# Side-chain changes at a modelled nanobody interface with MJ1413

Target, the UPF0145 protein MJ1413 from *Methanocaldococcus jannaschii*: MGGMITTTTPYIEGKKIIKYLGFVHGVASVYVTVKYYEDVKDAYERALRESEDTALIRMVDNAKKLGANAIIGINSNYAMVGEKGDMIMVGIYGTAVVVEEDG

Starting binder, a nanobody (VHH): QVQLVESGGGMVQPGGSLRLSCAASGFTFQDYSMSWVRRAPGKGPEWVSYISSSGEDTLYADSVKGRFTISRDNAKNTLYLQMNSLKPEDTALYYCARLKRYSLWEFDYWGQGTQVTVSS

The two are predicted to dock like this:
């Protein structure tokens, strides 16, 4: 499926950065819904995972549109939002780059 | 054992419609985000659409926006792709793919694929 390398590090061992394409991010928010068979902690963790999945694919899609083959320096921010604090918001961001084999 | 089984492919004329299904078993389907991926003859895989684990968020490749609709029924462990206004360029083997849990973006399981052929 790939072609897009993603990493939290500022570089990729064995690759060199030949072009910096800029800041990219993806944002998502999900309501926390507690199912009858789970406790509240499980519901929050599931909502967080869902938000992260959506934020990641949005960031990758944005990077592809810039012509990137890698995203470096990936980091994330989390917030509880909504009137009752019942929504998890996730922002994931990084630097879109083009890399090639080093040497 | 994780299984993903696609169905609903076939031959249609340009402008036609098809609905693909993907039956999931061997894992807790409702906990996983899912995608459709396609492979046209002589080409590599192309991501088509994404749906979050709850079904609340969707994303589409620019080439299919407004024509395709991804959906899921977590009670039936089934993923769907409604394809409208089909074009010859949509001819491909369509795969149901599971997003890998707890890691950076990647897919860890695929179905066998269902063939969609759009021709006059």
């Amino acid at each position: 499926m790939g072609g897009m390398i993603t990493t939290t590090t500022p570089y990729i061992e064995g690759k060199k950065i030949i072009k910096y394409l800029g800041f990219v991010h993806g944002v998502a928010s999900v309501y926390v819904t507690v199912k009858y068979y789970e406790d509240v902690k499980d519901a929050y963790e599931r909502a967080l995972r869902e938000s992260e999945d959506t934020a990641l694919i949005r960031m990758v899609d944005n990077a592809k549109k810039l012509g990137a083959n890698a995203i470096i320096g990936i980091n994330s921010n989390y917030a509880m939002v909504g009137e009752k604090g019942d929504m998890i918001m996730v922002g994931i961001y990084g630097t879109a780059v083009v890399v090639e084999e080093d040497g | 054992q994780v299984q993903l089984v696609e169905s609903g492919g076939g031959m249609v004329q340009p402008g036609g419609s098809l609905r693909l299904s993907c039956a999931a078993s061997g894992f807790t389907f409702q906990d996983y985000s899912m995608s459709w991926v396609r492979r046209a003859p002589g080409k590599g895989p192309e991501w088509v659409s994404y749906i979050s684990s709850s079904g609340e968020d969707t994303l589409y490749a620019d080439s299919v926006k407004g024509r395709f609709t991804i959906s899921r029924d977590n009670a039936k462990n089934t993923l769907y792709l409604q394809m409208n206004s089909l074009k010859p360029e949509d001819t491909a083997l369509y795969y149901c793919a599971r997003l890998k849990r707890y890691s950076l973006w990647e897919f860890d399981y695929w179905g066998q694929g269902t063939q969609v052929t759009v021709s006059s």

All structures and binding effects described here were computed, not measured. Residues are numbered sequentially along each chain rather than by an antibody scheme.

The site centred on a helical face of the target, where charged and polar residues (Arg49, Glu50, Asp53, Thr54, Arg58) bordered a hydrophobic patch formed by Ile57, Val60 and the N-terminal Met1. The binder's CDR2 lay along this face, assisted by CDR1, while CDR3 and framework residues helped cover the patch. Each variant was compared with the reference, meaning the best design up to that point, initially the starting binder.

## 1. W105F

W105F, in CDR3, was predicted to diminish binding severely and was not kept. The binder's Trp105 had rested against target Ile57 and Val60, whereas the variant could not be placed reliably on the target. Phenylalanine is aromatic but smaller and lacks the indole NH, so aromatic character alone appeared insufficient.

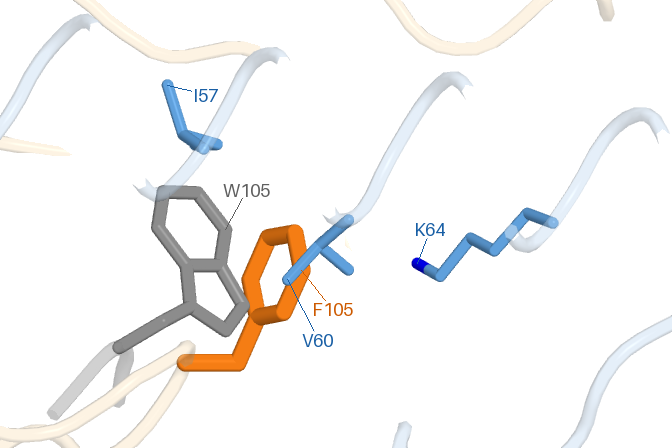
W105F near target Ile57, Val60 and Lys64, with the old side chain in gray, the new one in orange and target residues in blue. In every panel, a dashed line is a polar contact in that particular model; only those that persist from model to model count as bonds in the text.

## 2. S53N

The predicted effect of S53N, in CDR2, was negative, and serine was retained. The binder's Ser53 had hydrogen-bonded to target Glu50, which asparagine merely leaned against. CDR3 gained polar contacts with target Glu52 and Asp53, but packing against target Asp53 and Thr6 was lost. The short hydroxyl probably met the Glu50 carboxylate with better geometry than the longer amide.

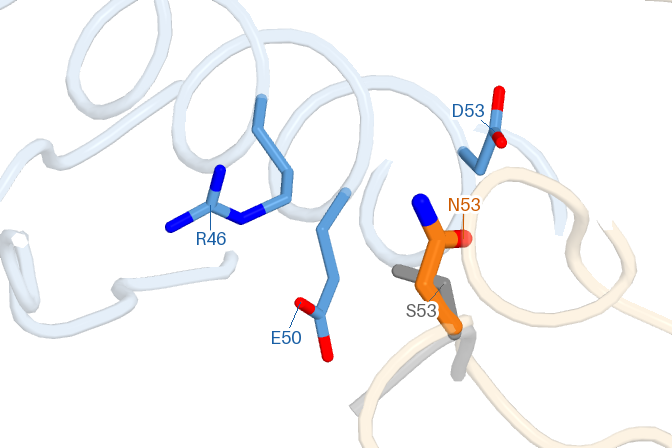
S53N with target Arg46, Glu50 and Asp53.

## 3. Y102W

Y102W, in CDR3, was predicted to boost binding slightly and became the reference. The binder's Tyr102 had only grazed target Arg49, and tryptophan made no persistent contact with the target. The contacts therefore did not explain the gain.

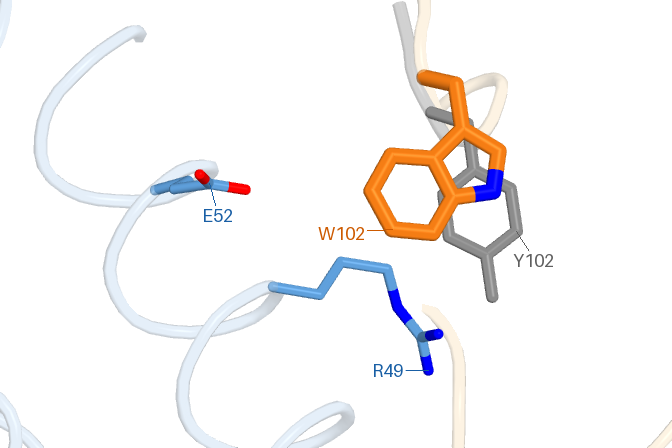
Y102W beside target Arg49 and Glu52.

## 4. D31W+E56M

Combining changes in CDR1 and CDR2, D31W+E56M was predicted to be highly damaging and was discarded. The backbone of binder Asp31 had hydrogen-bonded to target Arg49, while binder Glu56 had sat near the similarly charged target Glu50. Methionine should have relieved that repulsion, yet no dependable binding arrangement emerged. A bulky tryptophan may have fitted poorly against the charged surface, but neither change was tested alone.

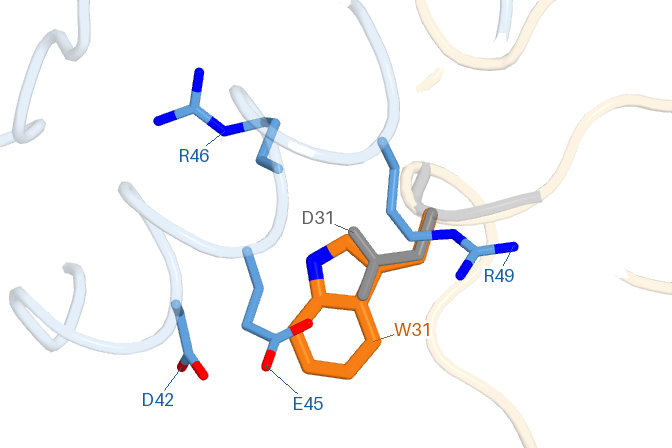
D31W with target Asp42, Glu45, Arg46 and Arg49, the old binder superimposed on the new pose.

## 5. D31Q+W105I

D31Q+W105I had a strongly negative predicted effect, leaving the reference unchanged. Beforehand, binder Asp31 had made its backbone hydrogen bond to target Arg49, and binder Trp105 had contacted target Met1 and Val60. Afterwards, the binder's position was uncertain. Loss of the indole was a plausible cause given W105F, although D31Q may also have contributed.

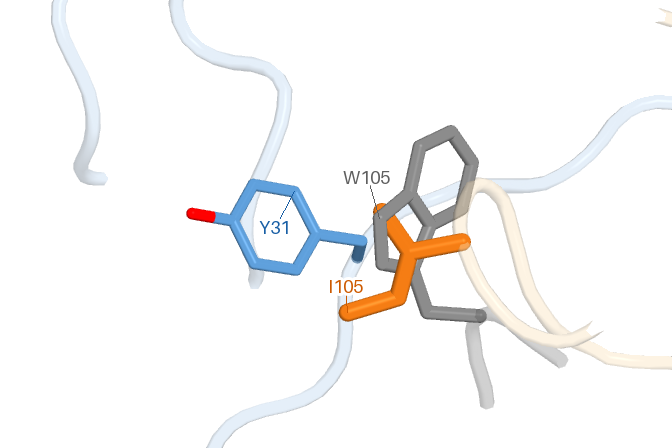
W105I with target Tyr31, the old binder overlaid on the new pose.

## 6. E56Q+L59V

The CDR2 pair E56Q+L59V was predicted to be slightly advantageous, and both changes were carried forward. Binder Gln56 removed a negative charge near target Glu50 and hydrogen-bonded to the backbone of target Tyr31, in a strand. Binder Val59 kept leucine's contact with target Ile57 but no longer reached Arg58 or Asp61.

Elsewhere, binder Gln30 gained a hydrogen bond to target Lys35, and binder Asp57 no longer lay close to target Glu50. Reduced repulsion may have helped, but the contributions of the two changes could not be separated.

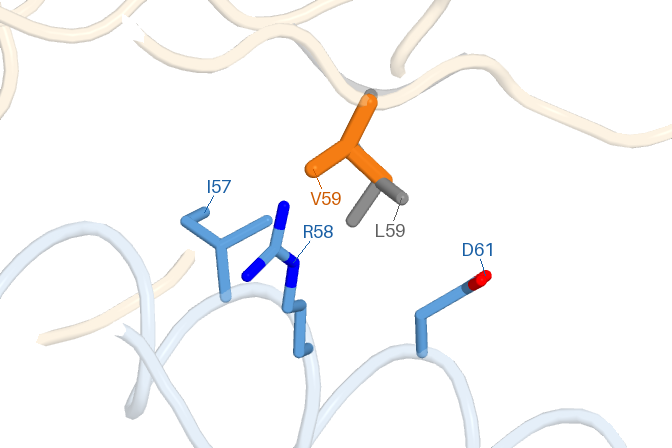
L59V beside target Ile57, Arg58 and Asp61.

## 7. S52E+V59L

Binding was predicted to diminish sharply with S52E+V59L, both in CDR2, and the pair was dropped. Binder Ser52 had nestled against target Glu50 and hydrogen-bonded to it, while binder Val59 had touched target Ile57. The variant yielded no trustworthy complex. Since leucine had been accommodated at position 59 in earlier references, the likelier cause was a carboxylate replacing a hydrogen-bond donor beside Glu50.

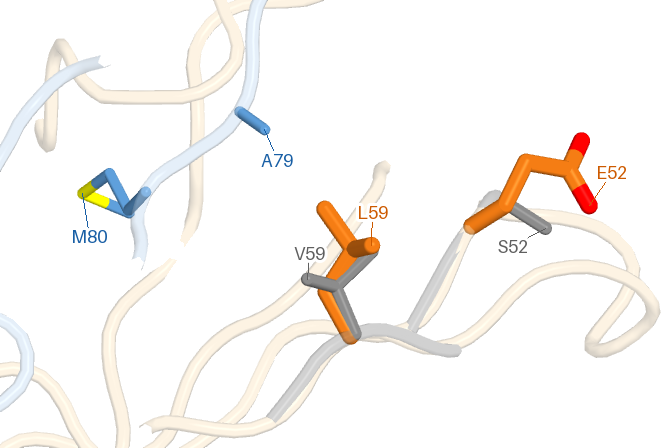
S52E+V59L with target Ala79 and Met80, the old binder superimposed on the new pose.

## 8. V59Y

V59Y was predicted to be very damaging, so valine stayed. The binder's Val59 had sat against target Ile57, but with tyrosine no reliable placement was obtained. Because both valine and leucine had fitted here, the position seemed to suit an aliphatic side chain better than a large, rigid ring with a polar tip.

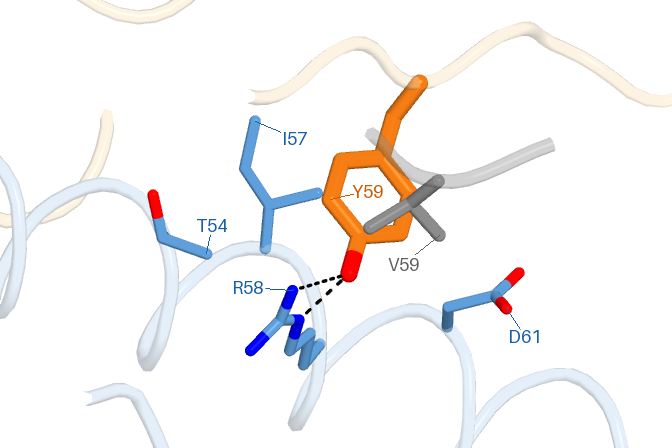
V59Y with target Thr54, Ile57, Arg58 and Asp61.

## 9. Y50A+V59L

For the CDR2 pair Y50A+V59L, the predicted effect was strongly negative, and the reference stood. Binder Tyr50 had lain across target Asp53, Thr54 and Ile57, hydrogen-bonding to both the side chain and backbone of Thr54, and binder Val59 had also met Ile57. The variant's orientation remained unresolved. Alanine offers neither the ring surface nor the hydroxyl, making Y50A the more probable cause, although it was not isolated.

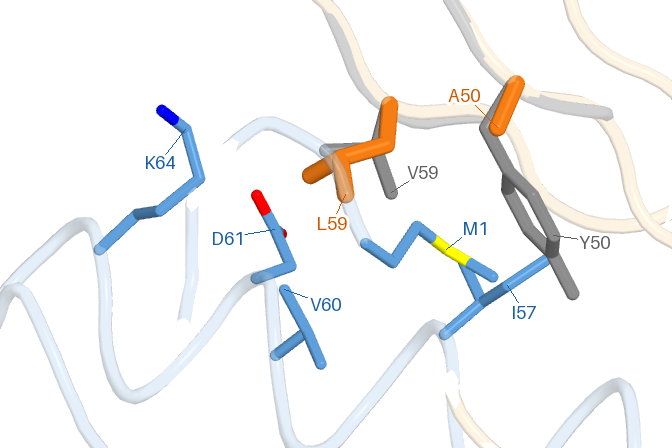
Y50A+V59L with target Met1, Ile57, Val60, Asp61 and Lys64, the old binder overlaid on the new pose.

## 10. L104A

L104A, in CDR3, was predicted to be tolerated, with essentially no change in binding, and was not adopted. Binder Leu104 had contacted target Leu56, and alanine touched both Leu56 and Asp53. Target Lys35 gained packing from binder Gln30 and a salt bridge with binder Asp31, while binder Arg101 lost its packing against target Arg49. The bulk of leucine thus appeared dispensable.

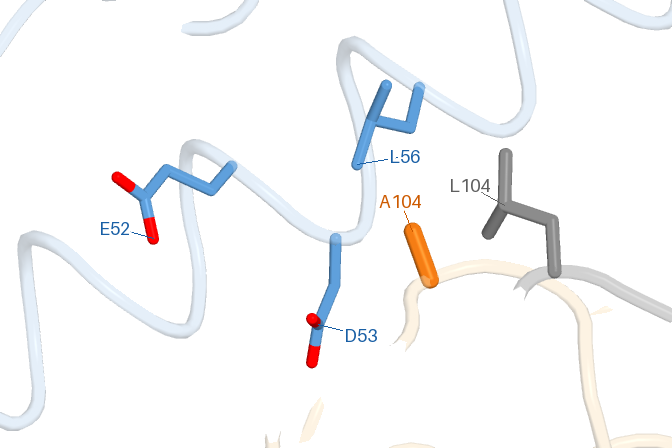
L104A with target Glu52, Asp53 and Leu56, the old binder superimposed on the new pose.

## 11. D57W+V59L

D57W+V59L, in CDR2, was predicted to diminish binding greatly and was set aside. Binder Asp57 had rested on target Thr54 and formed a salt bridge with target Arg58, near the contact between binder Val59 and target Ile57. The variant could not be modelled convincingly in a bound state. Tryptophan cannot supply that charge pairing and may have crowded the helix, though a contribution from V59L was not excluded.

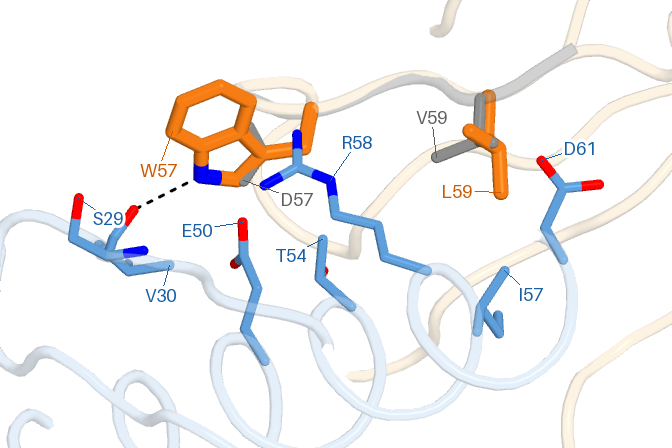
D57W+V59L with target Ser29, Val30, Glu50, Thr54, Ile57, Arg58 and Asp61.

## 12. L104G

L104G was predicted to boost binding and gave the new reference. Whereas binder Leu104 had pressed against target Leu56, glycine scarcely brushed it, so direct contacts did not account for the improvement. Because alanine had been neutral, trimming the side chain seemed an incomplete explanation. Glycine's greater backbone freedom may have let CDR3 seat the neighbouring Trp105 more favourably.

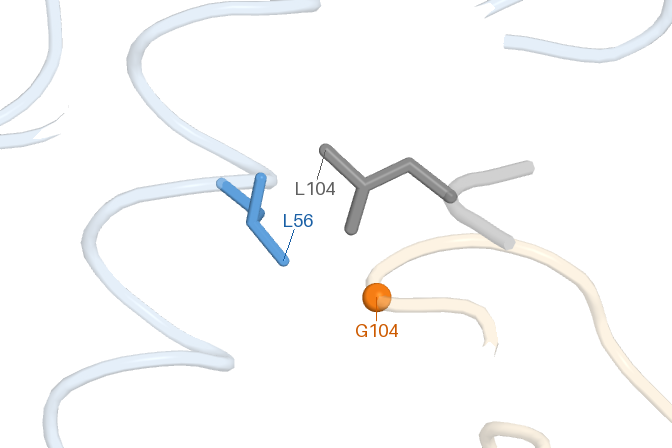
L104G beside target Leu56, the old binder overlaid on the new pose.

## 13. W105V

The predicted effect of W105V was negative, and tryptophan was kept. In this reference, binder Trp105 had contacted target Met1, Gly2, Met4 and Val60 and hydrogen-bonded to the Met4 backbone. Valine touched only target Leu56. Binder Trp47 shifted from target Ile57 to Asp61, and new contacts with target Tyr37 and Arg49 evidently did not compensate. A small aliphatic side chain probably could not span the gap between the target's helix and N-terminus as the indole had.

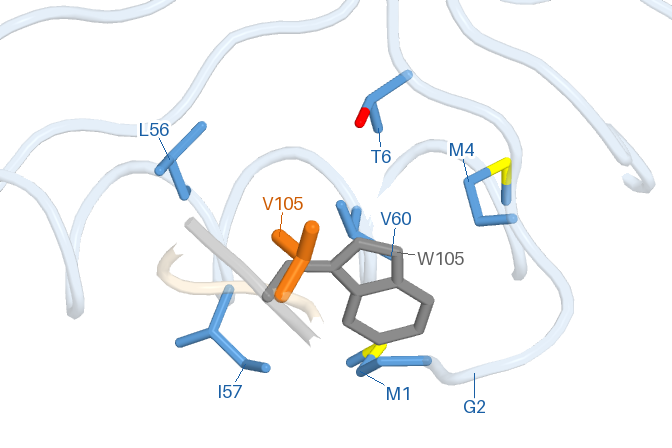
W105V with target Met1, Gly2, Met4, Thr6, Leu56, Ile57 and Val60.

## 14. Q56Y

Q56Y was predicted to leave binding about the same, and glutamine remained. Binder Gln56 had lain against target Val30 and hydrogen-bonded to the Tyr31 backbone, whereas tyrosine only skimmed target Glu50. Binder Trp47 and Val59 gained contacts with target Asp61 and Arg58, respectively. However, binder Asp57 again approached target Glu50, and binder Gln30 lost its hydrogen bond to target Lys35. These shifts may have offset one another, and the bond to Tyr31 did not appear essential.

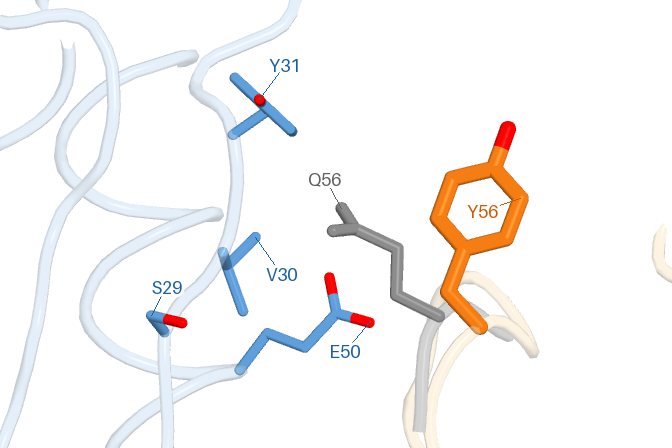
Q56Y with target Ser29, Val30, Tyr31 and Glu50.

## The resulting design and the preferences of the site

The best design overall carried E56Q+L59V+Y102W+L104G. It was predicted to bind far better than the starting binder, and its interface was modelled with moderate confidence.

Final sequence: QVQLVESGGGMVQPGGSLRLSCAASGFTFQDYSMSWVRRAPGKGPEWVSYISSSGQDTVYADSVKGRFTISRDNAKNTLYLQMNSLKPEDTALYYCARLKRWSGWEFDYWGQGTQVTVSS

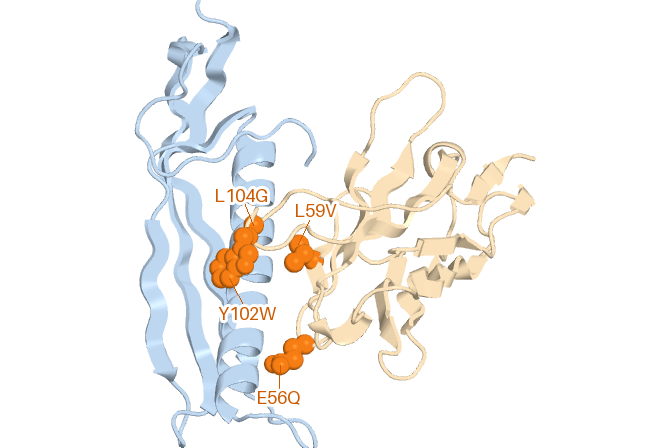
The whole final complex, with the target in pale blue, the binder in pale orange and the side chains that differ from the start as orange spheres.

Along the target helix, the predictions favoured a binder with Tyr50 supplying both a ring surface and hydrogen bonds around target Thr54. Small hydroxyl side chains suited the acidic residues, with binder Ser52, Ser53 and Ser54 near target Glu50 and binder Ser33 at target Asp53. Binder Asp57 provided the opposite charge for target Arg58. Over the hydrophobic patch and the target's N-terminus, the modelled interface rested on binder Trp47, Trp105 and a compact aliphatic residue at position 59. Glycine was preferred at binder position 104 and tryptophan marginally at 102, while position 56 accepted uncharged glutamine or tyrosine about equally.

The predictions argued against replacing binder Trp105 with a smaller residue, lengthening Ser53 to asparagine or placing tyrosine at position 59. Less directly, through paired changes, they also disfavoured removing the ring at binder position 50, adding an acid at 52, and introducing tryptophan at 31 or 57.